Mutating a helical minibinder against a YmaF family protein

A phenylalanine stood out from one strand of the target, a YmaF family protein from Clostridia, forming a hydrophobic patch with a nearby proline, leucine and tyrosine. The starting 93-residue minibinder laid its first two helices across these strands and the flanking loops. All structures here were predicted, and each effect on binding was estimated from the modelled interface rather than measured.

Target sequence: MYYINIHTHPYFLPTKVDDGHLHYMRAYTMPAPGEIDNHIHLYSGETSFNQGHVHYYRGATGSAVPLPGGRNHYHLLQGETTYDQGHKHFYRGNTGGSIRV

Starting binder: DEDEDDEDEREFKEMFDYFQETFIDVLEKLNNKAYANKKKKKKKAKLVEEILEEIAEIFFEFQEEFDGSDYKKVMAKISEFMEKIKKILEELQ

The predicted pose of the binder on its target:
């Protein structure tokens, strides 16, 4: 018995301020199977170009968190970027809802 | 599969898009202003950076308190945070 619901989530969030500025993270998580359960998504990317540089990030989301109505979900992203230009940025934010692939 | 649309999913998507786009737009403008003031060595450069950090912390606080299971509480929190942001931005007038 199996159920396959392959999907991704959009995310668009700022980093915390460090060195007097911040960057943005805007992409989609890697796809994963799951619904309202303990599944997670991997993610990676490059931040926006701000103050003459970028940072890179990668990680895994938290488990699925139900949206009202119980039919869709989102995930938490949190972590730190790479160390570039003498600093790094912490980030924490939620994805949007699922998008089936 | 036409289902009765889940009104909560549509409301969440609209709220998610509204908050992200509106709030991040404010941060982007402040981020650019802080950089411009720093390059021109203006005396207000540190004030703008401090305001940027304060508003960014409000965003992280909202994300920490976000509870997708209670849409009304989320909307109330958004209103509260936007009011805090409005008051902080008045410092730049």
């Amino acid at each position: 018995m199996y159920y396959i619901n392959i999907h991704t989530h959009p995310y668009f969030l700022p980093t915390k301020v460090d060195d007097g500025h911040l960057h943005y993270m805007r992409a989609y998580t890697m796809p994963a199977p799951g619904e309202i359960d303990n599944h997670i998504h991997l993610y990676s990317g490059e931040t926006s170009f701000n103050q003459g540089h970028v940072h890179y990030y990668r990680g895994a989301t938290g488990s699925a968190v139900p949206l009202p109505g119980g039919r869709n979900h989102y995930h938490l992203l949190q972590g730190e970027t790479t160390y570039d230009q003498g600093h790094k940025h912490f980030y924490r934010g939620n994805t949007g809802g699922s998008i089936r692939v | 599969d036409e289902d009765e649309d889940d009104e909560d999913e549509r409301e969440f998507k609209e709220m998610f898009d509204y908050f992200q786009e509106t709030f991040i737009d404010v941060l982007e403008k402040l981020n650019n202003k802080a950089y411009a003031n720093k390059k021109k060595k203006k005396k207000k450069a540190k004030l703008v950076e401090e305001i940027l950090e304060e508003i960014a912390e409000i965003f992280f606080e909202f994300q920490e308190e976000f509870d997708g299971s209670d849409y009304k509480k989320v909307m109330a929190k958004i209103s509260e945070f936007m009011e805090k942001i409005k008051k902080i931005l008045e410092e730049l007038q």

Each step mutated the baseline, meaning the best design up to that point.

1. L52->N with F59->L lowered computed binding. Both sat on helix 2, where L52 had rested against target loop residues V17, H21 and L22, and F59 against target L13 and P14. The variant could not be placed reliably, so its contacts were unknown. A polar amide and a smaller side chain probably covered these surfaces less well.

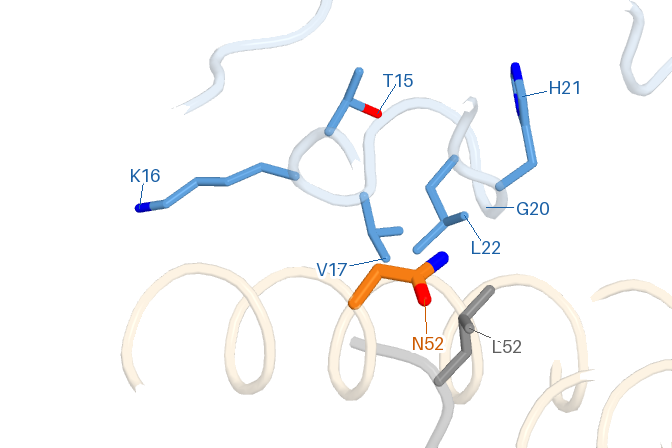
L52->N overlaid on the earlier pose near target V17, H21 and L22, with the old side chain gray, the new one orange and target residues blue. Dashes in these pictures mark polar contacts in a single prediction; the text counts only contacts that most of the models share.

2. E53->F with V74->L was disfavored by the calculation. On helix 2, E53 had touched target V17, while the binder's V74, on helix 3, had no consistent target partner. A ring beside a valine might seem a reasonable match, but no dependable pose emerged, and the old contacts did not explain the loss.

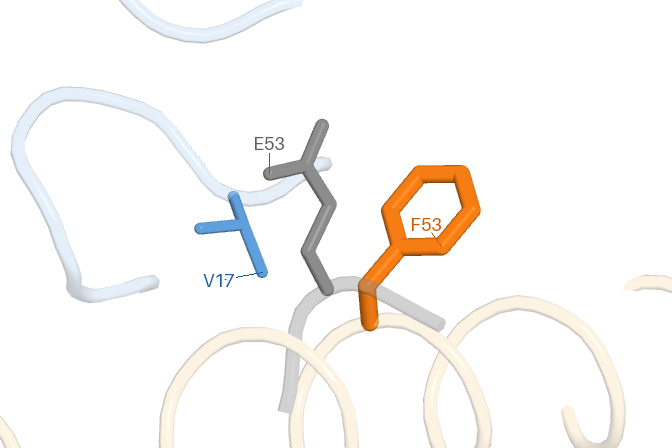
E53->F beside target V17.

3. With L52->Y and F60->H, predicted affinity fell. F60, on helix 2, had lain against target K16 and R92, whose long side chains can pack along a phenyl ring. Histidine offers less nonpolar surface, and tyrosine may have crowded the loop around binder position 52, though the modelled complex was too uncertain to show either effect.

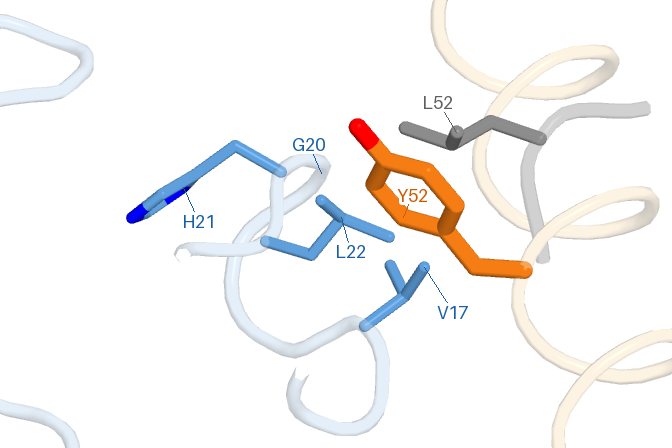
L52->Y overlaid on the earlier pose, with target V17, G20, H21 and L22.

4. The predicted effect of L27->D with E57->A was negative. L27, on helix 1, had packed against target P14 and L22, whereas E57, on helix 2, only grazed target K16. The variant had no trustworthy placement. The cost of burying a carboxylate against nonpolar residues seemed the likelier cause.

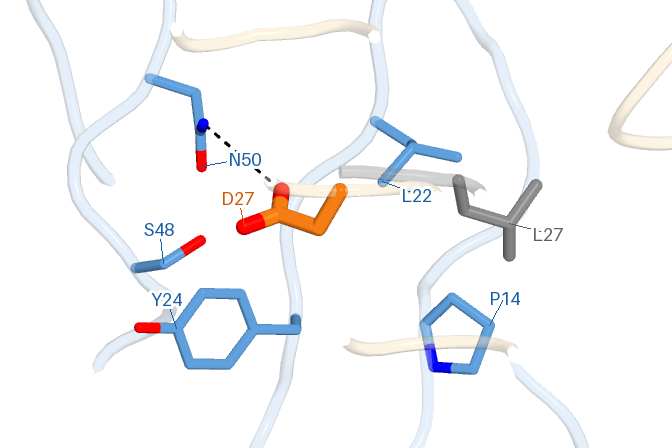
L27->D among target P14, L22 and Y24.

5. After D3->Y and E49->K, computed binding went down. D3, at the start of helix 1, had made no lasting target contact, and E49, on helix 2, had leaned on target G20. The charge reversal removed no modelled salt bridge, and without a reliable new pose the reason stayed unclear.

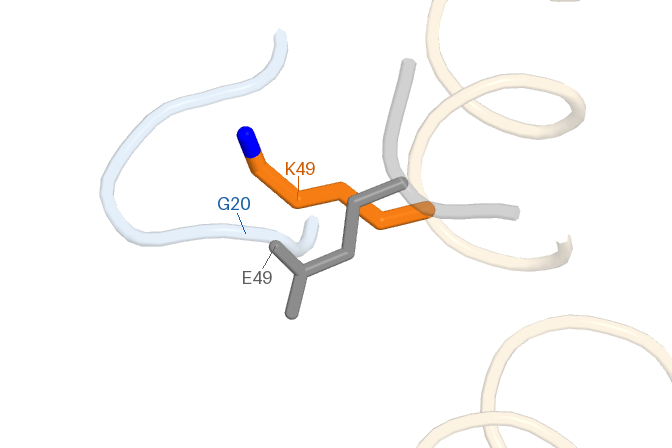
E49->K next to target G20.

6. F16->M with L27->I raised predicted affinity sharply. On helix 1, F16 had covered target T95 and G96, but M16 had no steady partner. I27 kept target L22 and exchanged target P14 for Y24. Binder F23 now packed against target F12, the central phenylalanine, and P14. Binder N31 traded packing on target L22 for Q51, and binder L52 lost target V17. Helix 1 may have settled more snugly onto the hydrophobic patch, although neither mutation could be credited alone. Both entered the baseline.

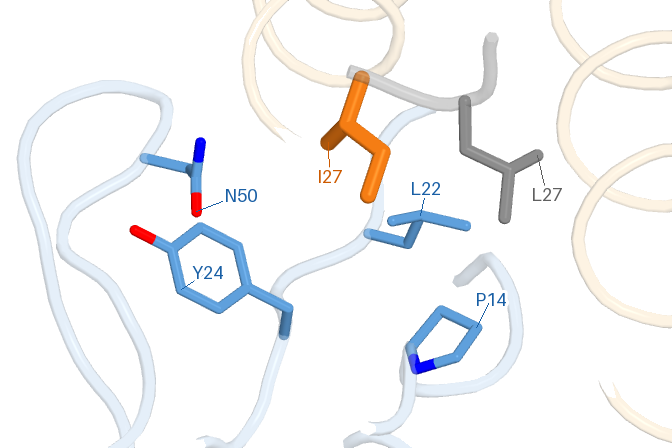
L27->I with target P14, L22, Y24 and N50.

7. E53->P with D67->T was strongly disfavored by the calculation. Binder E53 had packed against target V17 and hydrogen-bonded to its backbone, while D67, in the loop after helix 2, touched target P68. No convincing pose remained. Proline lacks both glutamate's polar side chain and the backbone NH a helix needs, so it plausibly disturbed helix 2.

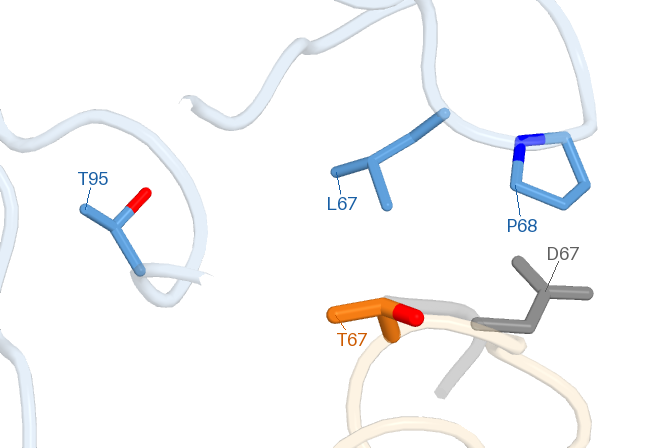
D67->T near target L67, P68 and T95.

8. I27->V with F60->G had a negative predicted effect. The shorter V27 retained target L22 but lost target Y24, and glycine gave up the ring's packing on target L76, R92 and G93. Binder F59 also left target L13 and P14, and binder Q63 lost its hydrogen bond to the backbone of target N94. New contacts, from binder E49 and L52 to target V17 and from binder E64 to target N94, apparently could not replace the lost coverage of the strands.

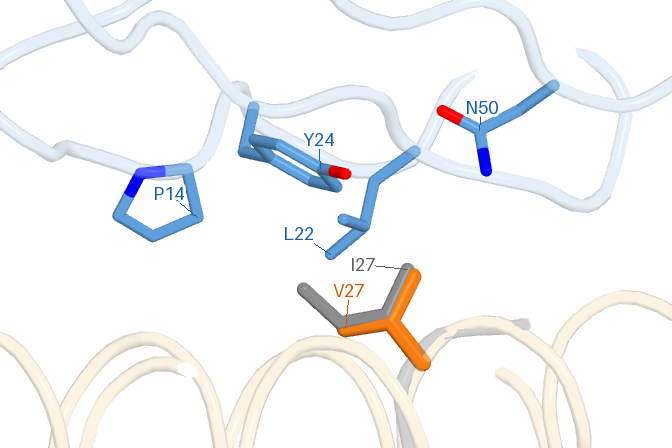
I27->V with target P14, L22, Y24 and N50.

9. With E49->M and F66->T, computed binding dropped steeply. M49 touched target G20 as glutamate had. F66, at the end of helix 2, had only brushed target L67, and T66 made no stable contact. Binder F60 also lost target L76, but these modest changes did not account for so large a fall.

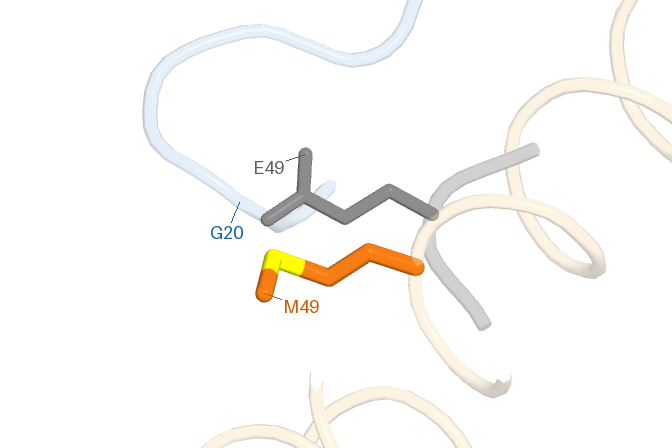
E49->M next to target G20.

10. N31->R with A56->L had a strongly negative predicted effect. N31, on helix 1, had packed against target H21 and Q51 and hydrogen-bonded to the backbone of target L22. A56, on helix 2, had sat against target P14. Both replacements were bulkier and may have pushed the helices off the surface, but the new arrangement was uncertain.

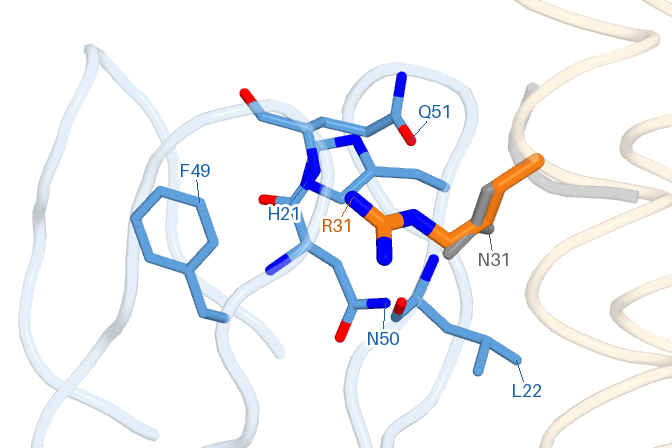
N31->R overlaid on the earlier pose, near target H21, L22 and Q51.

11. N31->L with Y35->S sent predicted affinity far down. Y35, on helix 1, had made only glancing contact with target Q51. Leucine is close to asparagine in size, but its side chain cannot hydrogen-bond to the backbone of target L22. That suggested polarity mattered at binder position 31, though there was no reliable pose to confirm it.

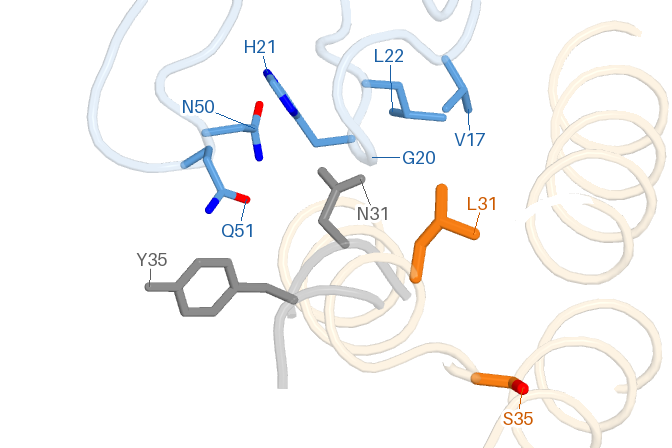
N31->L and Y35->S with target H21, L22, N50 and Q51.

12. I24->Y with D67->I was heavily disfavored by the calculation. I24, on helix 1, had nestled against target F12 and Y24, and binder D67 against target P68. The variant found no well-defined position. Tyrosine may have been too large beside the target's rings, although the loop mutation could also have contributed.

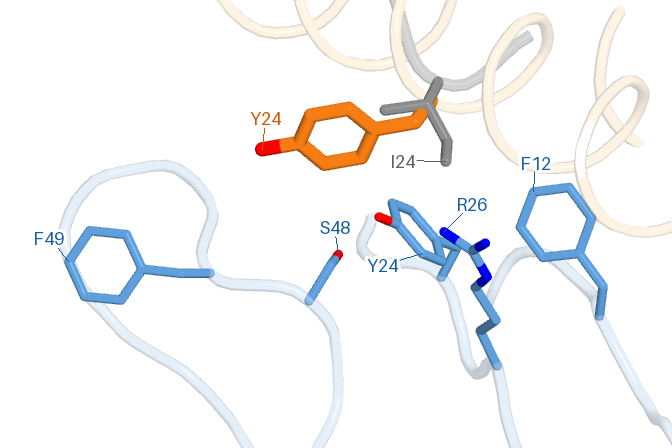
I24->Y among target F12, Y24 and R26.

13. When N31->R was paired with D67->E, computed binding went down sharply. Binder N31 had bonded to the backbone of target L22 and binder D67 had touched target P68, but the new contacts could not be established. Arginine had now fared badly with two different partners, pointing toward a need for the short amide without isolating it.

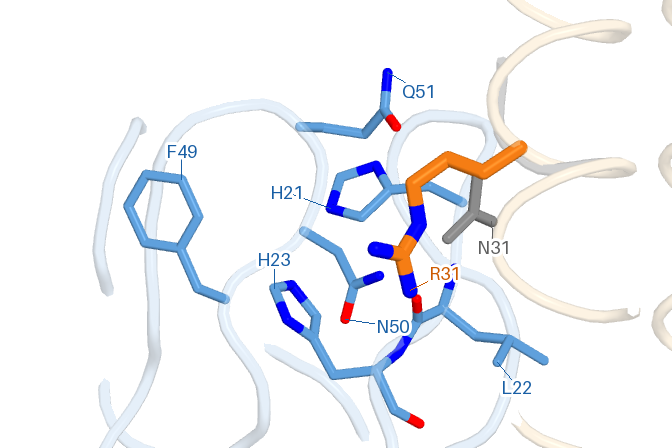
N31->R overlaid on the earlier pose, beside target H21, L22, H23 and Q51.

14. L52->M with E64->A was favored by the calculation. In the baseline, L52 packed only against target L22, whereas M52 also reached target V17. Binder E64 had skimmed target N94, and A64 lightly touched target Y74 and N94. Being nonpolar and flexible, methionine may have fitted this loop in a way asparagine and tyrosine could not. Both mutations were carried forward.

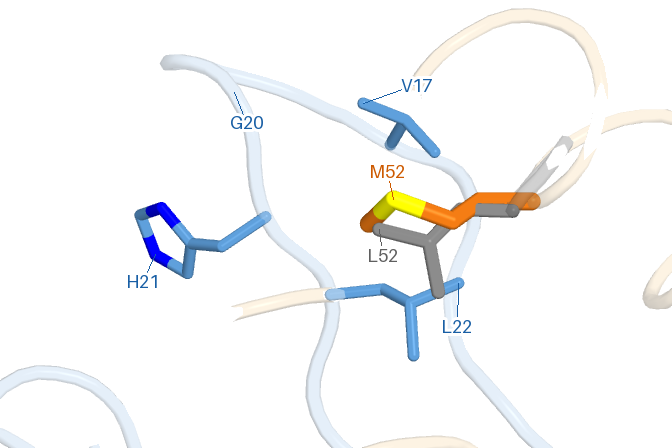
L52->M with target V17, G20, H21 and L22.

15. With F12->Y and D67->N in the binder, predicted affinity rose. Position 12, on helix 1, had no steady target contact before or after. N67 left target P68, packed against target L67 and G96, and hydrogen-bonded to the backbone of target T95 and G97. Binder A64 also settled onto target Y74. Unlike aspartate, glutamate or isoleucine, asparagine's side chain can both donate and accept hydrogen bonds, and it reaches farther than threonine, making it the likelier contributor. Both mutations joined the baseline.

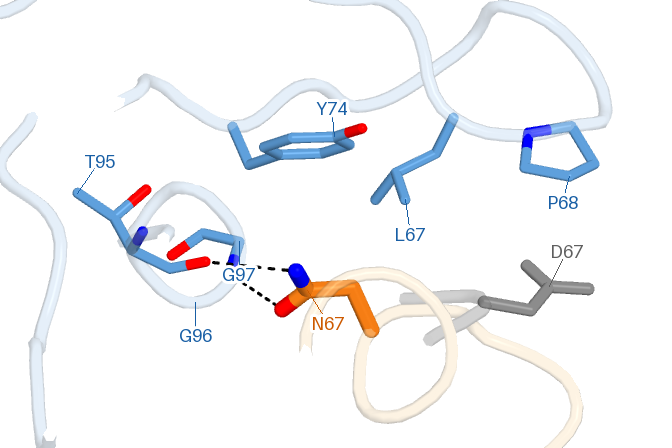
D67->N with target L67, P68, T95, G96 and G97.

16. For F59->V with E65->I, the predicted effect was large and negative. Binder F59 had spanned target F12, L13 and P14, but valine reached only P14. Position 65, also on helix 2, had no regular target partner either way. Binder I27, F60 and Q63 lost target Y24, L76 and G93, respectively. Gains elsewhere, including a salt bridge from binder E57 to target K16, did not compensate, suggesting that the ring helped seat both helices.

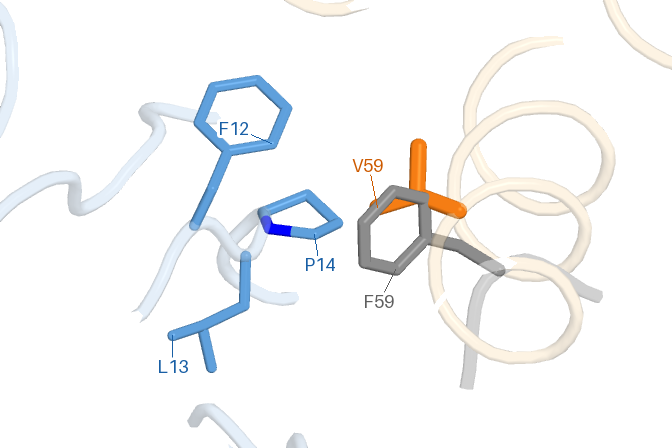
F59->V against target F12, L13 and P14.

The best design came from step 15 and carried F12->Y, F16->M, L27->I, L52->M, E64->A and D67->N. Its modelled interface was confident, and its computed binding was far above that of the start.

Final binder: DEDEDDEDEREYKEMMDYFQETFIDVIEKLNNKAYANKKKKKKKAKLVEEIMEEIAEIFFEFQAEFNGSDYKKVMAKISEFMEKIKKILEELQ

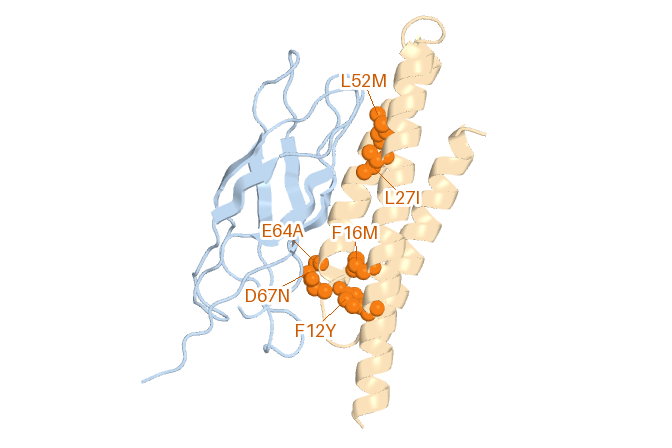
The whole final complex, with the target pale blue, the binder pale orange and side chains that differ from the start as orange spheres.

Overall, the predictions favored a hydrophobic center, with binder F19, F23, I24, I27 and F59 covering target F12, P14, L22 and Y24. Beside it they favored a phenyl ring at binder position 60, over target L76, R92 and G93, and a flexible nonpolar side chain at 52, near target V17. Around this core, the amides of binder N31, Q63 and N67 hydrogen-bonded to the target backbone, while binder E21 and E57 formed salt bridges with target R26 and R92.

Because mutations came in pairs, individual preferences remained inferences. The calculations disfavored binders that shrank the rings at 59 or 60, put aspartate or valine at 27, replaced N31, added bulk at 24 or 56, used asparagine or tyrosine at 52, or introduced proline at 53.